# Reading a minibinder interface on a HEPN domain, side chain by side chain

A tyrosine in a loop, just past two arginines, was the landmark of this binding site. It belonged to the target, a HEPN domain-containing protein from Candidatus Kuenenbacteria, and several side chains of a 79-residue minibinder gathered around its ring. All structures and binding effects described here were predicted by computer, not measured in a laboratory.

Target sequence: MANFTAKQLVNYWYKNAQIKWETAKALKQSRKYSDCLFFCHLVLECLLKGLVCQKIKKEAPYIHNLIRLAEIAKLELSAEQKNLLKIVTTFNIRSRYHDYKFRFYKRATKDFTEKYYQECNKIRLWLLKKLQQS

Starting binder: SEEELQELLKESVDTLMFLKFIDPNFPSVEEMSLDQFKQLAKFVIGQNGLDPALLDDEGVVRALFEAAKILERKVEAAQ

This is the structural model for those sequences.
Amino acid sequence: MANFTAKQLVNYWYKNAQIKWETAKALKQSRKYSDCLFFCHLVLECLLKGLVCQKIKKEAPYIHNLIRLAEIAKLELSAEQKNLLKIVTTFNIRSRYHDYKFRFYKRATKDFTEKYYQECNKIRLWLLKKLQQS
Amino acid sequence: SEEELQELLKESVDTLMFLKFIDPNFPSVEEMSLDQFKQLAKFVIGQNGLDPALLDDEGVVRALFEAAKILERKVEAAQ
């Protein structure tokens, strides 16, 4: 039975990352700051899953930990990049962690959101170049 | 499995360190109730694709909680 090709899987994640980046941008413009940062996480997750598919030639695992995805993709990250990915992994707020969700909402001020939006954009562009190199 | 429990322990403390970076008033493991620690562990399980059944045994949860207090102290002392 034929499976999806690695190229088809990579393209799926690439397109999802593009859509989600536009969503993050719109959320920031609408002052929905914690939601913007949640989508910043989703963008990096999509790109890392694309790199995983490219590396292992099959579907990426269902995880949200960005460092773990980078390890599976065999990416060499700087200490600064590792720290950023660990921080951004905490932006993926899921339904049942209510105390953290509220704390994150309050922490996601305009300045905090702008800082991490820009840091995520920098690594997003770096990951896009990595996707093009194979 | 024992490997997943060790991963859950490590990732729970690591995740907490970054949650405390985001909000310095976020409680340390020592300041948490068992229920609060369990909620952190559930979050970490979801983030890492670990087996939710790891938390079914209350004895295991209590052991993880105590181990996390020790690990947190060691990580903070190294900083």
């Amino acid at each position: 039975m034929a499976n999806f090709t690695a190229k088809q899987l990579v393209n799926y994640w690439y397109k999802n990352a593009q859509i989600k980046w536009e969503t993050a941008k719109a959320l920031k413009q609408s002052r929905k700051y914690s939601d913007c940062l949640f989508f910043c996480h989703l963008v990096l997750e999509c790109l890392l899953k694309g790199l995983v598919c490219q590396k292992i030639k099959k579907e990426a695992p269902y995880i949200h930990n960005l460092i773990r995805l980078a390890e599976i993709a065999k990416l060499e990250l700087s200490a600064e990049q590792k720290n950023l990915l660990k921080i951004v992994t905490t932006f993926n707020i899921r339904s049942r962690y209510h105390d953290y969700k509220f704390r994150f909402y309050k922490r996601a001020t305009k300045d905090f959101t702008e800082k991490y939006y820009q840091e995520c954009n920098k690594i997003r562009l770096w990951l896009l170049k990595k996707l093009q190199q194979s | 499995s024992e490997e997943e429990l060790q991963e859950l322990l490590k990732e729970s403390v690591d995740t907490l360190m970054f949650l405390k970076f985001i909000d310095p008033n976020f409680p340390s493991v020592e300041e948490m109730s068992l229920d609060q620690f369990k909620q952190l562990a559930k979050f970490v399980i979801g983030q890492n694709g670990l087996d939710p059944a790891l938390l079914d045994d209350e004895g295991v949860v209590r052991a993880l909680f105590e181990a996390a207090k020790i690990l947190e102290r060691k990580v903070e002392a190294a900083q």

That tyrosine, Y97, met binder residues L19, F26, Q39, L40 and F43. The binder's first helix also lay against target K86, I87 and T90, the following loop reached target R103, and the second helix formed hydrogen bonds with target H64 and N65. Each trial changed the binder and was compared with the incumbent, the best design up to that point.

## Trial 1: F21Q

In the binder's first helix, F21 rested against target I87. Exchanging it for glutamine was predicted to help, and F21Q was carried forward. Q21 still touched I87, although binder E11 lost its hydrogen bond to target N65 and binder I22 lost its packing against target R107. Glutamine may have offered enough contact without a large hydrophobic ring, but the contacts did not clearly explain the gain.

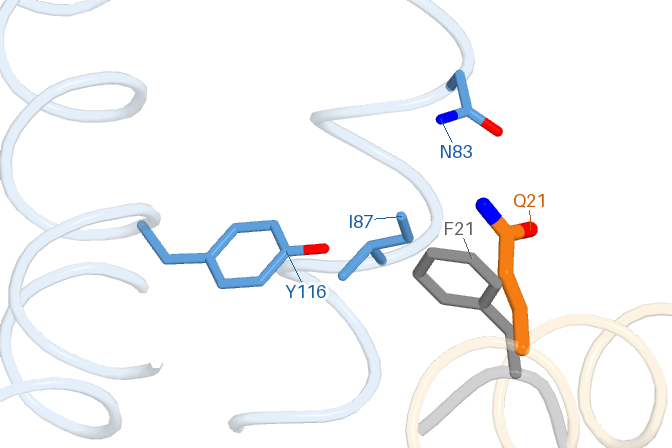
F21Q near target N83, I87 and Y116, with the old side chain in gray, the new one in orange and target residues in blue. In every panel, a dashed line is a polar contact in that particular model; the text counts only contacts that most of the models share.

## Trial 2: L19Q

This change put glutamine in place of L19, a first-helix residue that nestled against target T90 and Y100. The predicted loss was large, and leucine stayed. The variant could not be placed reliably on the target. A likely reason was the cost of burying a polar amide where leucine had supplied a nonpolar surface.

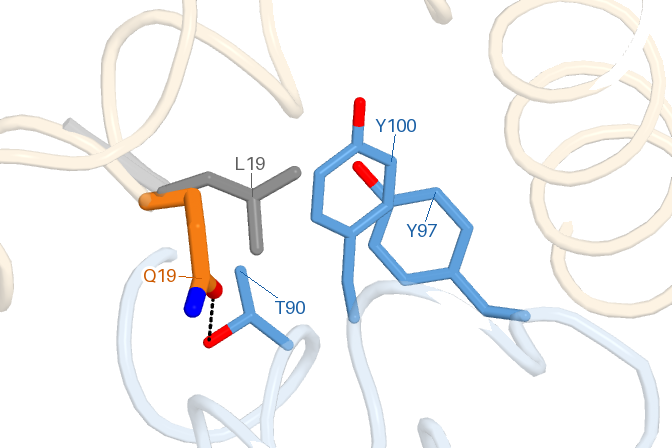
L19Q beside target T90, Y97 and Y100.

## Trial 3: N48S

At the end of the second helix, binder N48 formed a hydrogen bond with target N65. With serine there, the design was predicted to bind far worse and was dropped. No dependable bound arrangement emerged. Serine can also form hydrogen bonds, but it may have been too short to reach the target or fill the space.

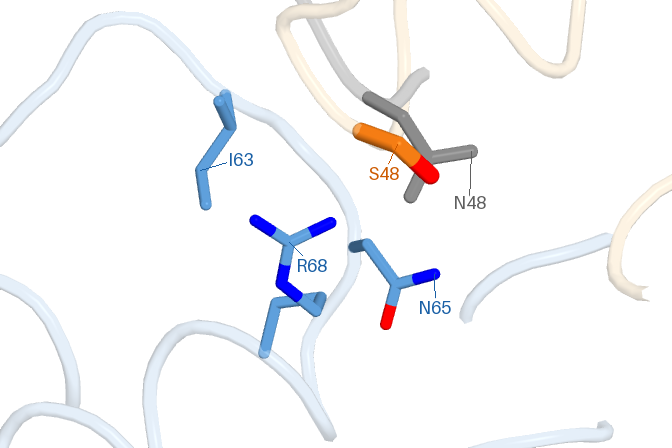
N48S with target I63, N65 and R68.

## Trial 4: L40Q

Binder L40, in the second helix, leaned on target Y97 before it was changed to glutamine. The change was computed to be strongly unfavorable, so the incumbent stood. The binder's position became uncertain, leaving no new contacts to interpret. The aromatic surface probably needed a hydrophobic partner here.

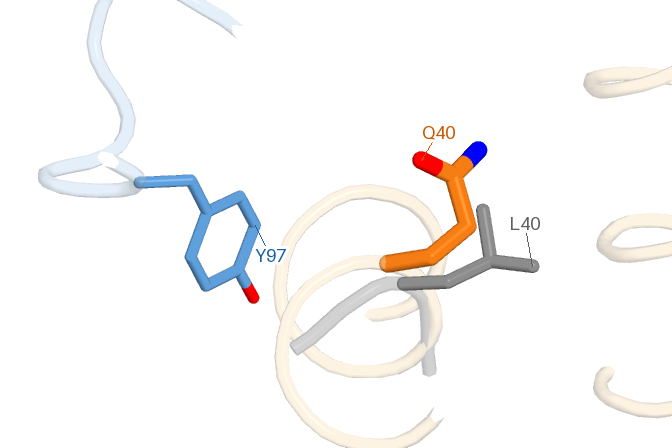
L40Q next to target Y97.

## Trial 5: Q21N and L40Y

Two changes came together: Q21N shortened the side chain touching target I87, and L40Y put a ring where leucine met target Y97. The modelled interface deteriorated sharply, and neither was kept. There was no trustworthy complex to inspect. Tyrosine might have crowded Y97, or asparagine might have fallen short of I87, but the trial could not separate the two effects.

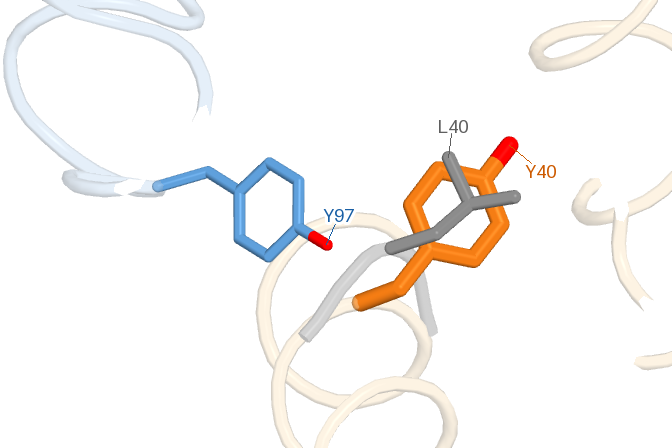
L40Y alongside target Y97.

## Trial 6: D23W

In the loop after the binder's first helix, D23 made a salt bridge with target R103. Replacing it with tryptophan was expected to hurt, and aspartate remained.

W23 lay against target R103 and F104, and binder F43 picked up target N92. However, the salt bridge was gone, along with binder N25's backbone hydrogen bond to R103 and the contacts of binder I22 and F26 with target Y100 and Y97, respectively. The added surface apparently did not repay those losses.

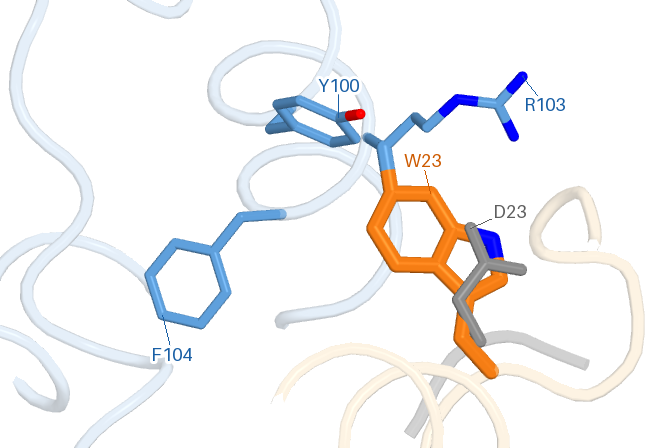
D23W among target Y100, R103 and F104.

## Trial 7: E7K

E7K reversed the charge of a first-helix residue that formed a salt bridge with target R68. The result was a predicted loss, and the incumbent kept its glutamate. K7 placed a positive charge near the positive arginine, most likely turning an attraction into a repulsion.

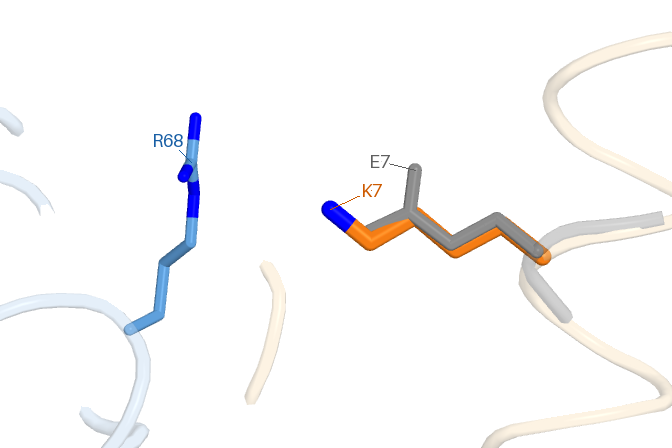
E7K opposite target R68.

## Trial 8: L40V

Here binder L40, still against target Y97, became the smaller, branched valine. The variant was predicted to bind worse and was set aside.

V40 touched target Y100 instead, and the surrounding contacts shifted. Binder L19 and F43 gained target I93, and binder Q39 gained target D99, while binder F18 lost target I87 and binder L19 and I22 lost Y100. Since valine cost less than glutamine had, hydrophobic character probably mattered, with leucine's length and shape completing the fit.

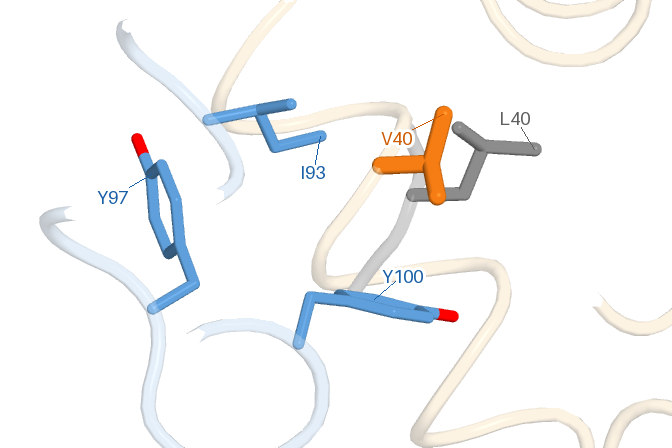
L40V with target I93, Y97 and Y100.

## Trial 9: F26D

The ring of binder loop residue F26 sat among target Y97, Y100 and R103. Substituting aspartate brought a large predicted loss, so phenylalanine was retained. The prediction did not settle on a credible binding position. An acid could in principle pair with R103, but it probably could not replace a broad ring against two tyrosines.

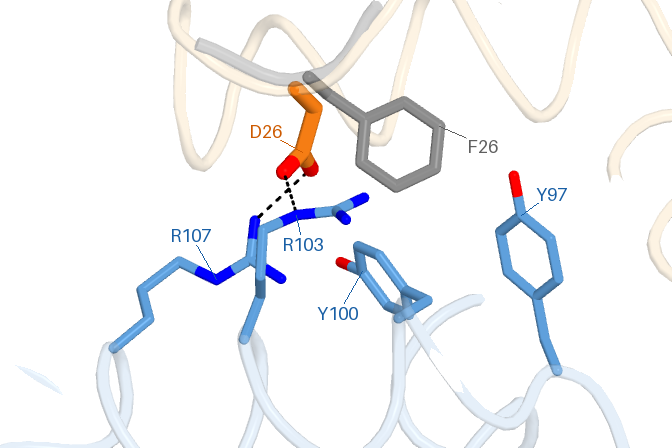
F26D amid target Y97, Y100, R103 and R107.

## Trial 10: K42E and G46E

Two glutamates entered the second helix, replacing K42, which had no consistent target contact, and G46, which only grazed target H64. The modelled interface improved, and both joined the incumbent.

E46 formed salt bridges with target R94 and R96 and a hydrogen bond to target Y97. E42 rested on Y97 and made a backbone hydrogen bond with it. Elsewhere, binder P27 reached target R103, and target Y100 traded its contacts with binder L19 and I22 for ones with Q36 and Q39. Binder F18 lost target I87. Added negative charge plausibly suited the target's arginine-bearing loop, though neither change was tested alone.

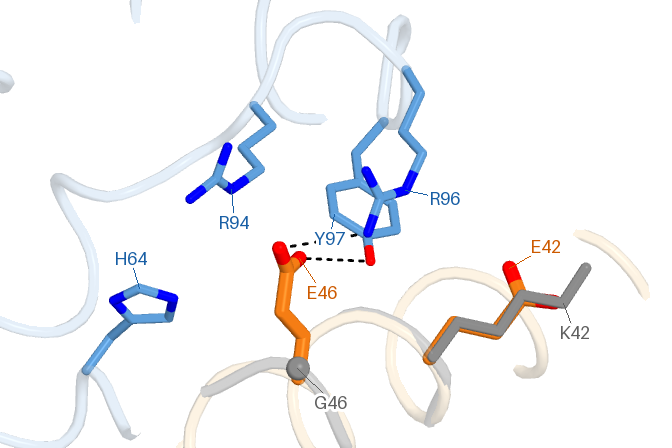
G46E and K42E near target H64, R94, R96 and Y97.

## Trial 11: N48L

Leucine replaced binder N48, the hydrogen-bond partner of target N65. This was computed to be favorable and was carried forward.

L48 fitted against both N65 and target R68, while neighboring binder Q47 exchanged its hydrogen bond to the backbone of target T89 for a packing contact. Read alongside N48S, this suggested that filling the space mattered more than hydrogen bonding. Leucine has roughly asparagine's reach, which serine lacks.

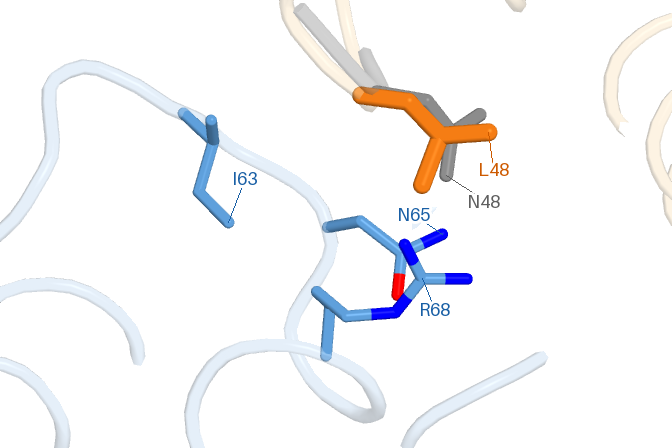
N48L beside target I63, N65 and R68.

## Trial 12: F18E and L40W

By now, binder F18 touched target N83 and K86, and binder L40 touched target Y100. They were changed to glutamate and tryptophan, respectively. Together they were expected to hurt badly, and both were discarded. The complex was too uncertain to read. An oversized residue at position 40 would fit the earlier results there, but the new charge at position 18 could also have been responsible.

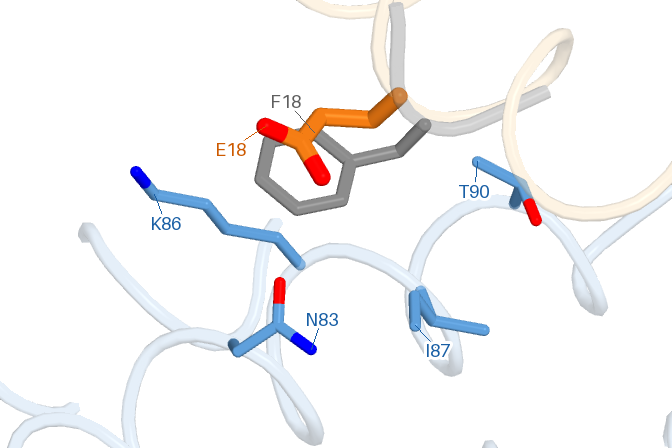
F18E with target N83, K86, I87 and T90.

## Trial 13: F18T

Binder F18, on the first helix against target N83 and K86, was next changed alone to threonine. A predicted gain made this variant the incumbent. T18 kept K86 and contacted target I87 and T90 in place of N83. The compact side chain seemed to fit the face of the target helix better than the ring had.

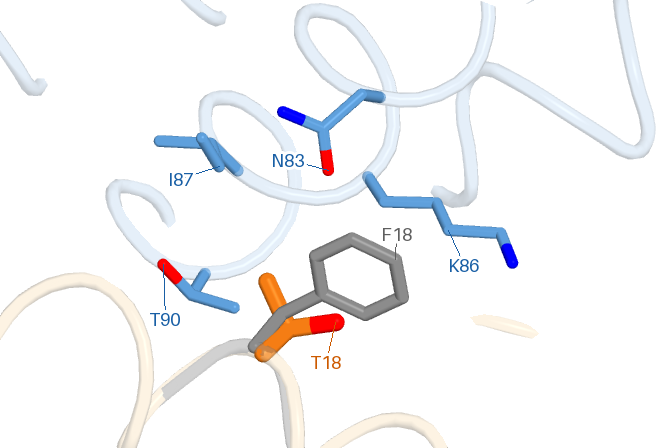
F18T facing target N83, K86, I87 and T90.

## Trial 14: Q47T

Threonine was tried at binder Q47, a second-helix residue that touched target N65, T89 and N92 and formed a hydrogen bond with N92. Its backbone also bonded to the backbones of target H64 and N65. Predicted binding was about the same, and glutamine stayed.

T47 preserved the backbone bonds and sat against H64 and N65, giving up T89 and N92, while binder E42 gained packing against target Y97. The main chain may therefore have supplied much of this position's value.

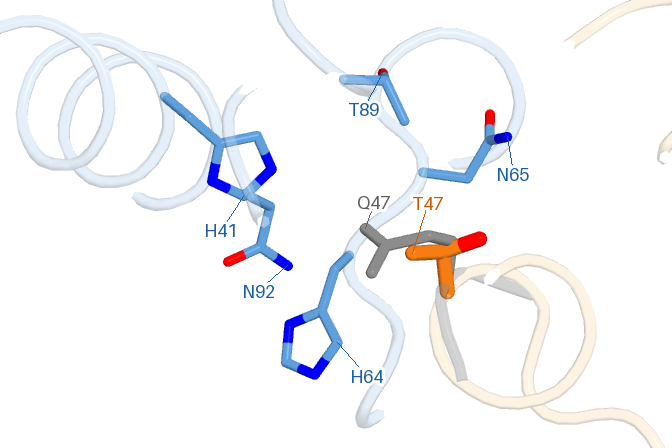
Q47T near target H41, H64, N65, T89 and N92.

## Trial 15: Q36S

In the second helix, binder Q36 made a backbone hydrogen bond with target Y100. Shortening it to serine was computed to be roughly neutral, leaving the incumbent in place. S36 kept that bond and added another to Y100, while binder Q39 gained contact with target Y97 and a hydrogen bond to the backbone of target H98. The contacts did not explain why these additions brought no benefit.

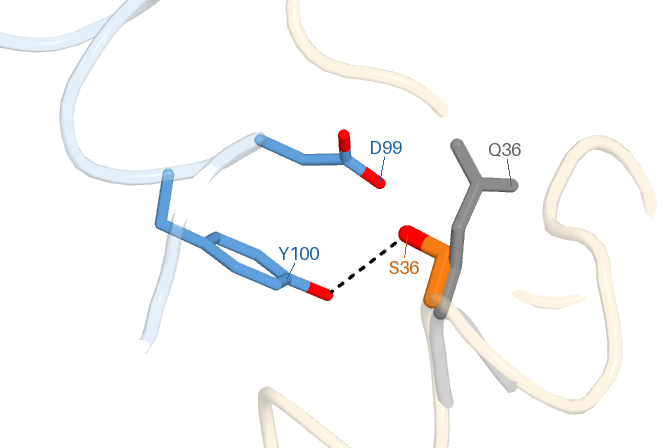
Q36S next to target D99 and Y100.

## Trial 16: G49Y

Binder G49, in the loop after the second helix, only brushed target I63. A tyrosine there left the modelled interface about as good as before and was not adopted. Y49 reached target Y62, but any benefit may have been offset by losing glycine's backbone freedom.

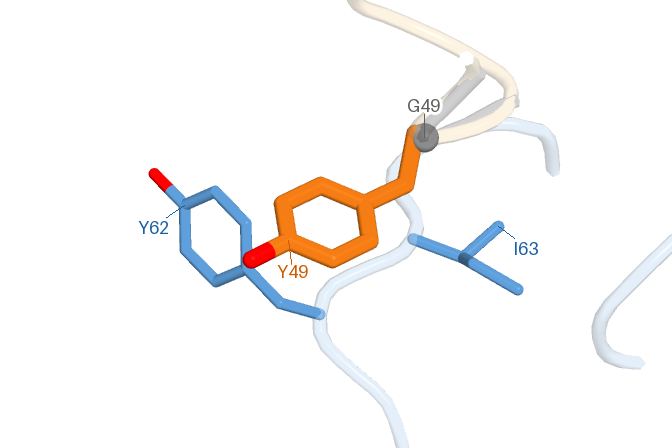
G49Y alongside target Y62 and I63.

## Trial 17: T18W

Tryptophan took the place of binder T18, which was tucked against target K86, I87 and T90. The design was predicted to bind far worse, so threonine remained.

W18 touched target N83, K86 and I87 but missed T90. Binder D14 lost its salt bridge with K86, binder Q21 its hydrogen bond to N83, and binder D23 its contact with target R107. The bulky ring probably displaced its neighbors, consistent with threonine outranking phenylalanine as well.

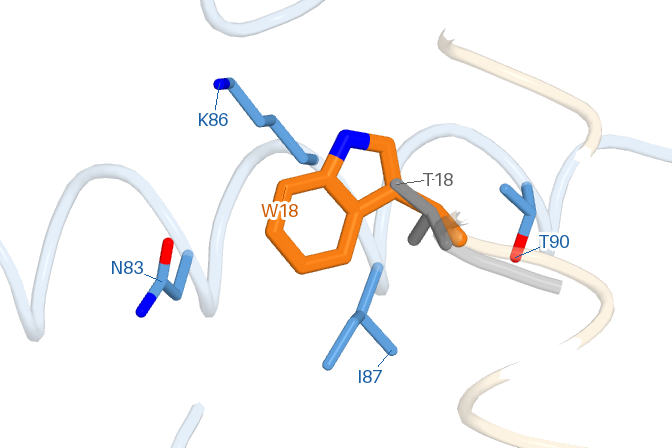
T18W beside target N83, K86, I87 and T90.

## The best design and what the target wanted

The best design was the one from trial 13, carrying F18T, F21Q, K42E, G46E and N48L. It was predicted to bind far better than the start, and its interface was modelled with confidence.

Final binder: SEEELQELLKESVDTLMTLKQIDPNFPSVEEMSLDQFKQLAEFVIEQLGLDPALLDDEGVVRALFEAAKILERKVEAAQ

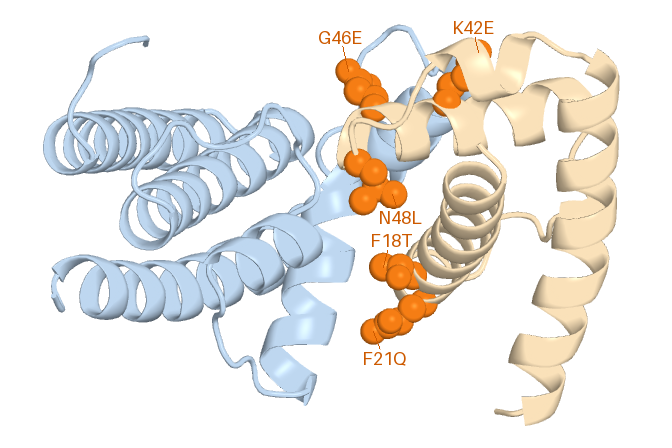
The whole final complex, with the target in pale blue, the binder in pale orange and side chains that differ from the start as orange spheres.

The predictions favored hydrophobic side chains around target Y97 and Y100: leucine at binder positions 19 and 40, and phenylalanine at 26. L40 resisted replacement even though it was not among the final design's direct contacts. Binder I22 and F43 added nonpolar contacts but were never varied. Size also counted, with compact threonine preferred at binder position 18 and space-filling leucine at 48, while glutamine outranked phenylalanine at 21.

Opposite the target's positive charges, the predictions favored acids: binder E7 against target R68, and the E42 and E46 pair at the target loop bearing R94, R96 and Y97. Binder D14, also never varied, paired with target K86. Binder positions 36 and 47 made backbone hydrogen bonds and tolerated smaller polar side chains.

The changes to avoid, by these predictions, were polar residues at binder positions 19, 26 and 40, shorter side chains at 40 and 48, a positive charge at 7, and tryptophan at 18 or 23.